A protein surface that mixes aromatic rings with acids and amides poses a double problem: a binder must cover the nonpolar groups while leaving the polar ones with hydrogen-bonding partners or access to water. The target here, a chitin-binding type-2 domain-containing protein from Neoptera, presents such a surface to a 116-residue nanobody. All structures and binding outcomes below are computed predictions, not laboratory measurements.

Target sequence: MTSTRWTILTFGIFAILYFKWTVSQDAVDYPTYNTVPKGLSFTCASRPPGYYADPQAQCQVWHWCLPTGAMYSFLCPNGTVFNQQFRVCDWWFNVDCPASPDYYKVNDDLYKDQKGNYI

Starting nanobody: QLQLVESGGGLVQAGGSLRLSCTASGSTWNMGWFRQGPGKEREFVAYISGSSGAMYYADSVKGRFTISRDNAKNTLYLQMNSLKSEDTAVYYCAAKESSWSRDIVWGKGTRVTVSS

A model of the two together, with the target as the first chain:
């Protein structure tokens, strides 16, 4: 009795947690940056304020464009990349990094009031 | 509910080739292959991005395995060449229904055995 229920519950729970853990640590093509790399071509110029994945850095880097035009750049933790649609660092399987610019428009309303004016 | 059905597994000699298929019952976006060997953790094999079509491989299979998809047939493929005994595993298909989905759907797996 206990061994059967134990086996089913243990395998199910362990496999789910173990799988996410293993996949997050597997070696894939995504680089592991220690710092924001130099030579990235992204700029906030001519872009609405918001949060922007950087496909040149395999979306491990993302940029914060302020309404002032200032830019700050950040790294996602290893095994995660910036999910442009939800503007969070996320497991890389949940992200299509090269397609991230197609979702930049999620920033269009971020710093706007209800009348469409920038705050 | 999206369902994924893997096929094409079997017994093959080392150095041989095998092609796995994964047929989806509905819309898919990001899709990939994972595997679990005897006494080992489940590990990433290959992945194809839903919109861009970018392809990614684990270092252990790079140059030997090729991922592809046929959107008209709603089918993901894994071409496995130059198979090694270390490739012996149950191979699982995984997919997201859309870029907005939170859940990953898993197939039941197909067994690949590479004999030396």
């Amino acid at each position: 009795m206990t061994s059967t229920r134990w086996t089913i519950l243990t395998f199910g729970i362990f496999a789910i947690l173990y799988f996410k853990w293993t996949v997050s640590q597997d070696a894939v093509d995504y680089p592991t940056y220690n710092t924001v790399p130099k030579g990235l071509s992204f700029t906030c110029a001519s872009r609405p304020p918001g949060y922007y994945a950087d496909p040149q850095a395999q979306c491990q880097v993302w940029h914060w464009c302020l309404p002032t035009g200032a830019m700050y750049s950040f790294l996602c933790p290893n095994g995660t990349v910036f999910n442009q649609q939800f503007r969070v660092c996320d497991w890389w399987f949940n992200v299509d990094c090269p397609a991230s610019p197609d979702y930049y428009k999620v920033n269009d309303d971020l710093y706007k009031d209800q009348k469409g004016n920038y705050i | 509910q999206l369902q994924l059905v893997e096929s094409g597994g079997g017994l093959v000699q080392a150095g041989g080739s095998l092609r796995l298929s994964c047929t989806a019952s509905g819309s898919t976006w990001n899709m990939g292959w994972f595997r679990q060997g005897p006494g080992k953790e489940r590990e990433f094999v290959a992945y194809i991005s839903g919109s861009s079509g970018a392809m990614y491989y684990a270092d252990s299979v790079k140059g030997r395995f090729t991922i592809s998809r046929d959107n008209a047939k709603n089918t993901l493929y894994l071409q496995m060449n130059s198979l090694k005994s270390e490739d012996t595993a149950v191979y699982y298909c995984a997919a997201k229904e859309s870029s907005w989905s939170r859940d990953i759907v898993w197939g039941k797996g197909t067994r690949v055995t590479v004999s030396s």

Numbering runs sequentially along each chain and follows no antibody convention. The site includes the target's aromatic F86, W91, W92 and F93 and its polar Q85, N94 and D96. Each trial makes one mutation in the template, meaning the best design so far.

## Trial 1: W100->Y

The binder's W100, which lies against target Q85 and F86, becomes tyrosine. The takeaway for W100->Y is that predicted binding deteriorates sharply, so the template is unchanged. The variant has no reliable pose from which to read contacts. A single ring may cover too little of the surface that the larger indole spans.

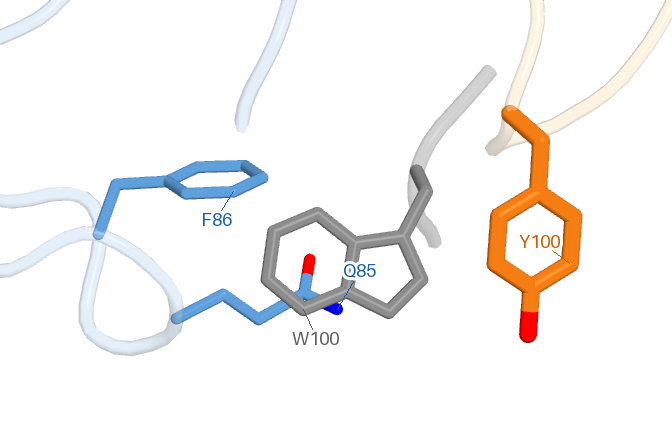
W100->Y, with the old side chain in gray, the new one in orange, and target Q85 and F86 in blue. Dashes in these pictures mark polar contacts in a single prediction; some don't hold up in repeat predictions, and the text doesn't count them.

## Trial 2: Y47->F

Binder Y47 contacts target W92 and F93 and hydrogen-bonds to the backbone of target V95. Y47->F, which removes its hydroxyl, is predicted to make the binder more potent and is carried forward. F47 keeps both aromatic contacts. The backbone hydrogen bond disappears, but binder S49 gains one to target D96, suggesting that the interface settles more favorably without the hydroxyl.

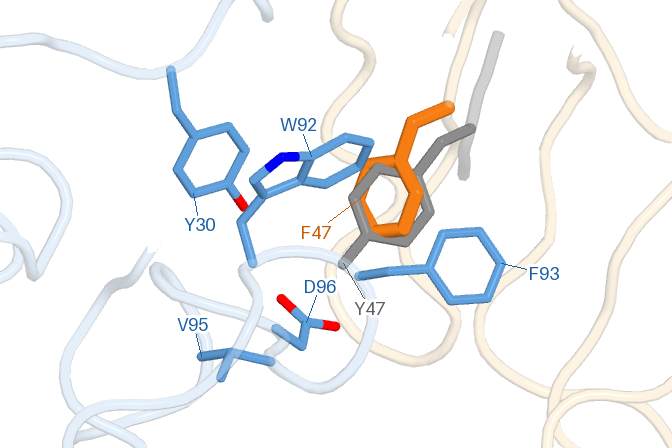
Y47->F beside target Y30, W92, F93, V95 and D96.

## Trial 3: W100->L

Leucine replaces the binder tryptophan that rests on target Q85 and F86. With W100->L, predicted affinity falls steeply, and the template keeps W100. L100 only grazes those two residues. Hydrophobic character alone appears insufficient without the reach and broad face of an indole.

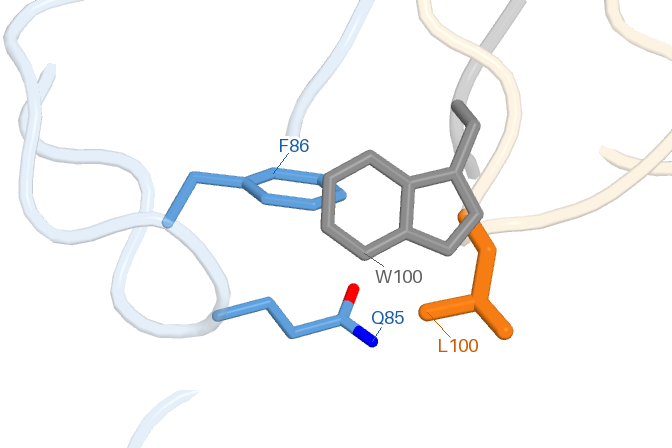
W100->L with target Q85 and F86.

## Trial 4: E97->A

Binder E97, which makes no persistent contact with the target, is shortened to alanine. The variant's computed affinity seems about the same as the template's, and E97 is retained. A97 makes no lasting contact either, so the acidic side chain probably contributes little to recognition.

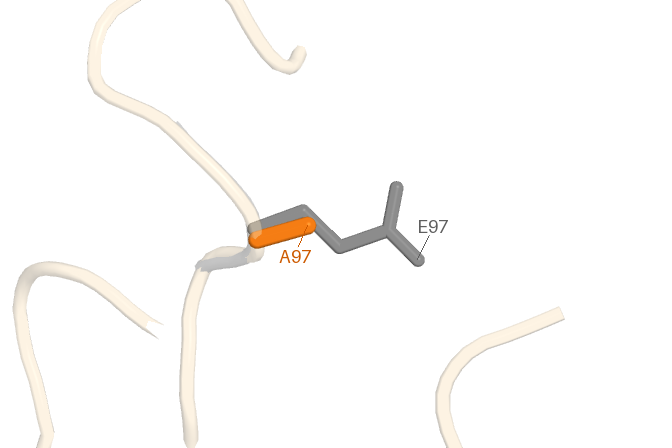
E97->A, with the old binder superimposed on the new pose and no target residue near enough to draw.

## Trial 5: W100->D

Aspartate takes the place of binder W100 next to target Q85 and F86. W100->D registers as a large regression in predicted binding and is set aside. No dependable complex emerges. A short, charged side chain presumably cannot reproduce the indole's packing, consistent with the results for tyrosine and leucine, which are also smaller.

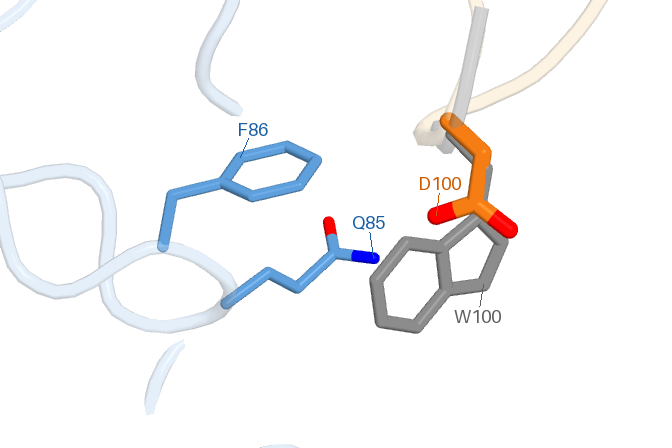
W100->D near target Q85 and F86, with the variant superimposed on the template's pose.

## Trial 6: S99->L

In the template, binder S99 hydrogen-bonds to target Q85 and Y103. For S99->L, the upshot is much poorer predicted binding, and serine stays. The variant cannot be placed with confidence. Leucine's side chain offers no hydrogen bond and takes more room, and either difference could matter between these polar partners.

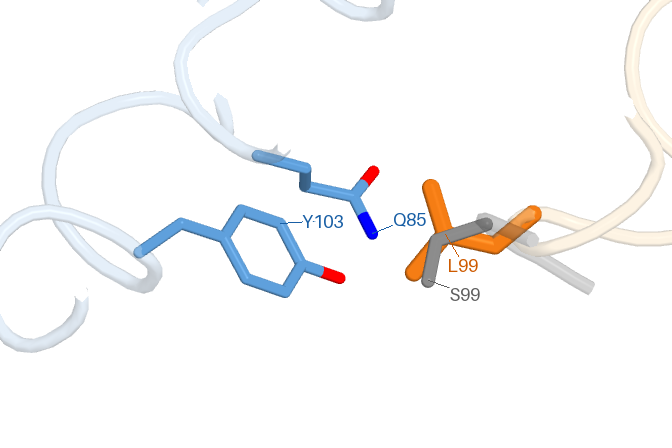
S99->L with target Q85 and Y103.

## Trial 7: I104->L

Binder I104 sits against target W91 and F93. I104->L, an exchange of isomers, is expected to leave the binder far less potent and is not adopted. The modelled pose is uncertain. Since size and hydrophobicity hardly change, the likely issue is shape: isoleucine branches one carbon closer to the backbone.

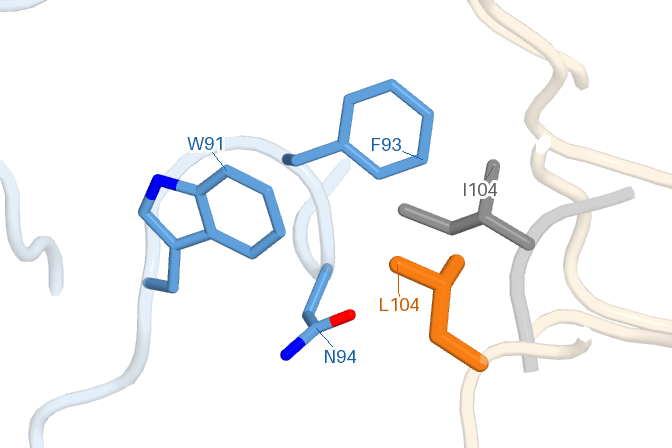
I104->L beside target W91, F93 and N94.

## Trial 8: F47->I

Isoleucine replaces binder F47, whose ring meets target W92 and F93. With F47->I, computed affinity drops greatly, so F47 remains. No trustworthy pose is obtained. Both tyrosine and phenylalanine maintain the packing here, which suggests that the target's rings need a flat aromatic partner.

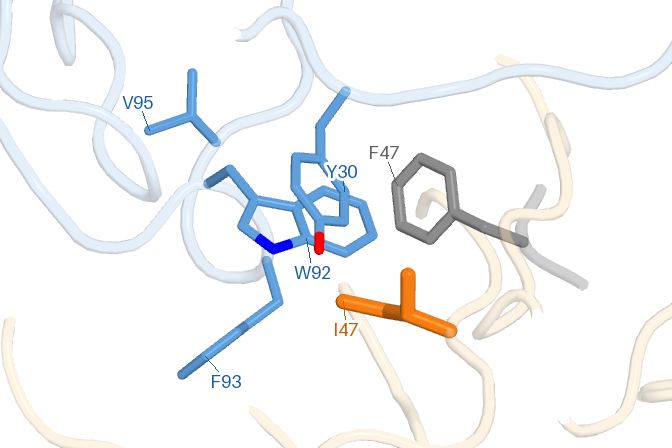
F47->I among target Y30, W92, F93 and V95.

## Trial 9: M55->I

Binder M55 has no sustained contact with the target and is changed to isoleucine. The variant's predicted affinity is higher than the template's, and it becomes the new template. I55 also lacks a lasting contact, so the interface does not explain the gain. A less flexible side chain might steady the nearby binding loop.

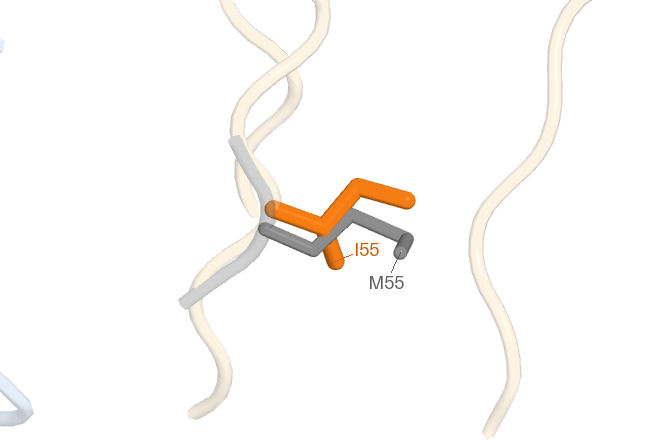
M55->I, with no target residue close enough to be shown.

## Trial 10: R102->A

Binder R102, which now lies against target F86, is cut back to alanine. R102->A marks a major step down in predicted binding, and arginine is kept. The variant finds no convincing placement on the target. A methyl group is probably too short to replace arginine along the ring.

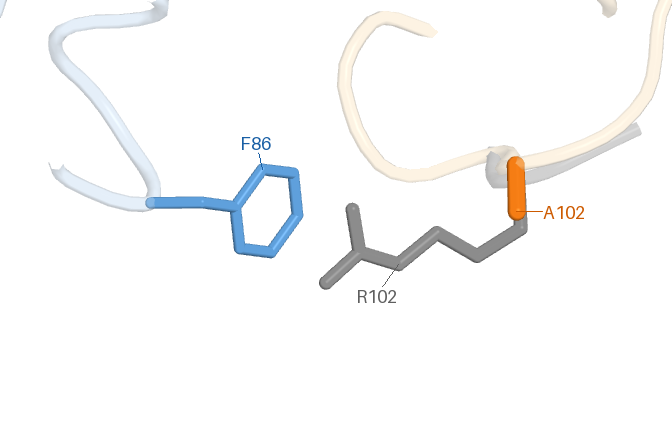
R102->A near target F86, with the variant overlaid on the template's pose.

## Trial 11: S99->I

In the current template, binder S99 hydrogen-bonds to target Q85. The result for S99->I is weaker predicted binding, and the template stands. I99 presses against target Q85 and Y103, but the hydrogen bond is gone, and binder A94 loses contact with target F93. Together with leucine, this suggests that nonpolar bulk is a poor exchange for a small hydroxyl-bearing residue.

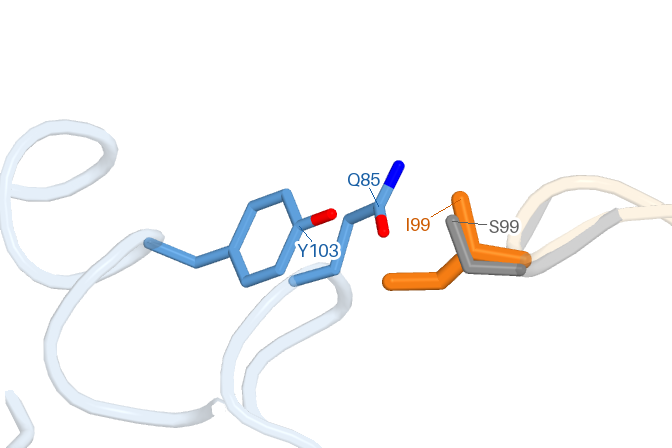
S99->I with target Q85 and Y103, the old binder overlaid on the new pose.

## Trial 12: K96->V

Binder K96 touches target F93 and N94 and hydrogen-bonds to the latter. K96->V is predicted to render the binder more potent, and it joins the template. V96 keeps only the contact with F93. Binder S99 now bonds to target Q85 through its backbone instead of its side chain, and gains a hydrogen bond and packing with target Y103. Binder W29 loses contact with target N94, as does binder W100 with target F86.

Valine may cover the target's F93 without the cost of partly burying a charge, although the rearrangement around binder S99 could also contribute.

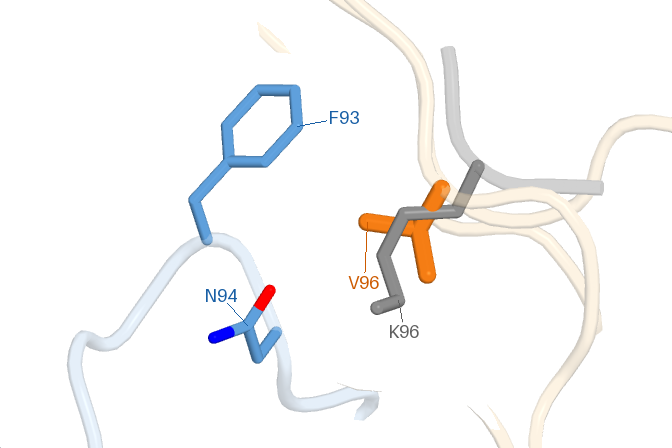
K96->V beside target F93 and N94.

## Trial 13: A95->V

Binder A95, which only brushes target F93, is enlarged to valine. The variant's modelled affinity is far lower than the template's, so alanine stays. Its pose is too uncertain to interpret. Two added methyl groups may crowd the base of the binder's third binding loop and displace the residues that follow.

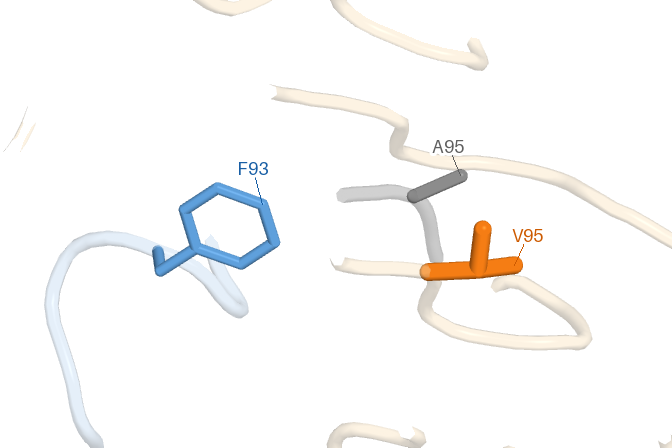
A95->V with target F93.

## Trial 14: R102->Y

In this template, binder R102 both rests on target F86 and forms a salt bridge with target D90. R102->Y counts as a severe regression in predicted binding and is discarded. No well-defined complex results. Tyrosine could in principle lie against a ring, but it lacks the positive charge and flexibility that appear to suit this spot.

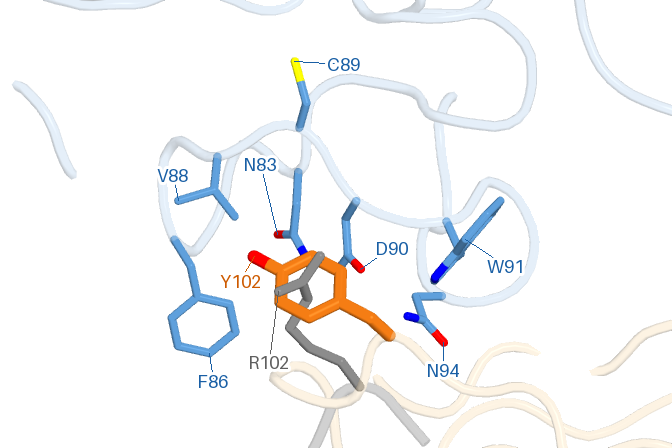
R102->Y amid target N83, F86, V88, C89, D90, W91 and N94.

## Trial 15: S51->P

The backbone of binder S51 hydrogen-bonds to target D96. The verdict on S51->P is that predicted binding declines, and serine is retained. P51 scarcely reaches that aspartate. Binder A54 also leaves target P98, while binder W29 gains contact with target Y103. Proline has no backbone NH to donate, which probably accounts for the lost bond.

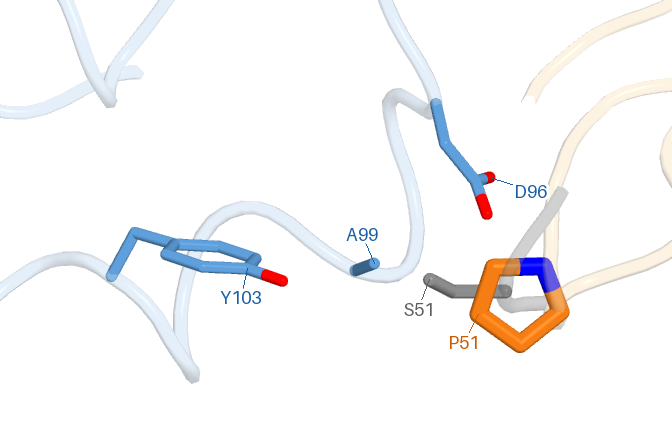
S51->P near target D96, A99 and Y103.

## Trial 16: I104->F

Phenylalanine replaces binder I104 against target W91 and F93. I104->F is expected to make the binder much less potent, leaving the template as it is. The variant has no reliable pose. The ring may be too large, but the equally sized isomer of isoleucine also fares badly in trial 7, so precise shape is the likelier common requirement.

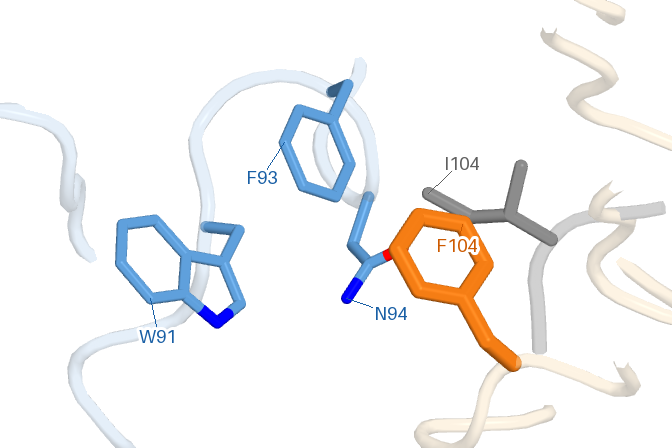
I104->F with target W91, F93 and N94.

## Trial 17: R102->K

Lysine preserves the charge of binder R102, the partner of target F86 and D90. With R102->K, predicted affinity falls sharply, and arginine remains. K102 still touches F86 but forms no salt bridge. The pose shifts, and packing is lost between binder S99 and target Y103 and between binder W100 and target V106. All three replacements at this position point to a need for arginine's reach and flat guanidinium group, beyond charge alone.

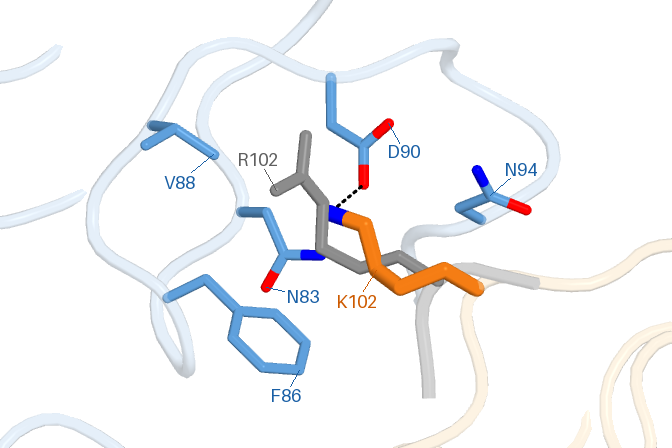
R102->K beside target N83, F86, V88, D90 and N94.

## The resulting design

The best design of the series carries Y47->F, M55->I and K96->V. It is predicted to bind far better than the starting nanobody, and its interface is modelled with confidence.

Final sequence: QLQLVESGGGLVQAGGSLRLSCTASGSTWNMGWFRQGPGKEREFVAFISGSSGAIYYADSVKGRFTISRDNAKNTLYLQMNSLKSEDTAVYYCAAVESSWSRDIVWGKGTRVTVSS

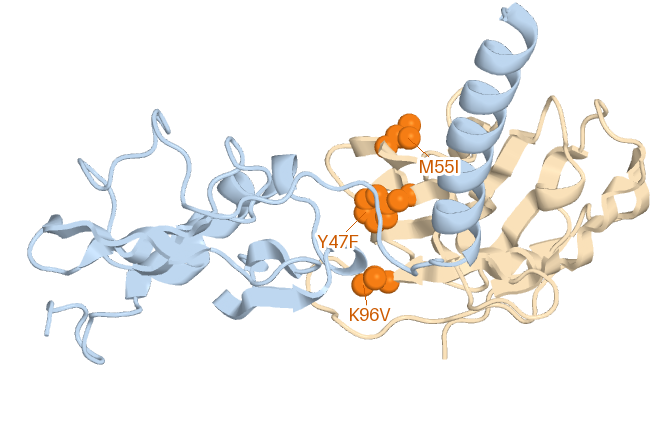
The final complex, with the target in pale blue, the binder in pale orange, and side chains that differ from the start as orange spheres.

## What this target asks of a binder

The predictions favor a closely fitted nonpolar surface over target W91, W92 and F93, supplied by binder F34, F44, F47, A94, V96 and I104. Among the residues tried, they prefer phenylalanine at binder position 47, valine at 96 and isoleucine at 104, with a small alanine at 95. Isoleucine is also favored at 55, for reasons the contacts do not reveal.

Around this core, the favored binder lays the large ring of W100 against target Q85, Y103 and V106, keeps a small, polar S99, and uses R102 to engage both target F86 and D90. Target D96 takes hydrogen bonds from binder S49, S51 and S52, and binder N30 bonds to the target backbone. Of those four binder positions only 51 is varied, and there a free backbone NH appears preferable.

In the binder, the predictions argue against smaller residues at 100, nonpolar bulk at 99, added bulk at 95, proline at 51 and loss of the ring at 47. They also warn against assuming that similar residues are interchangeable, since both I104->L and R102->K carry large predicted penalties.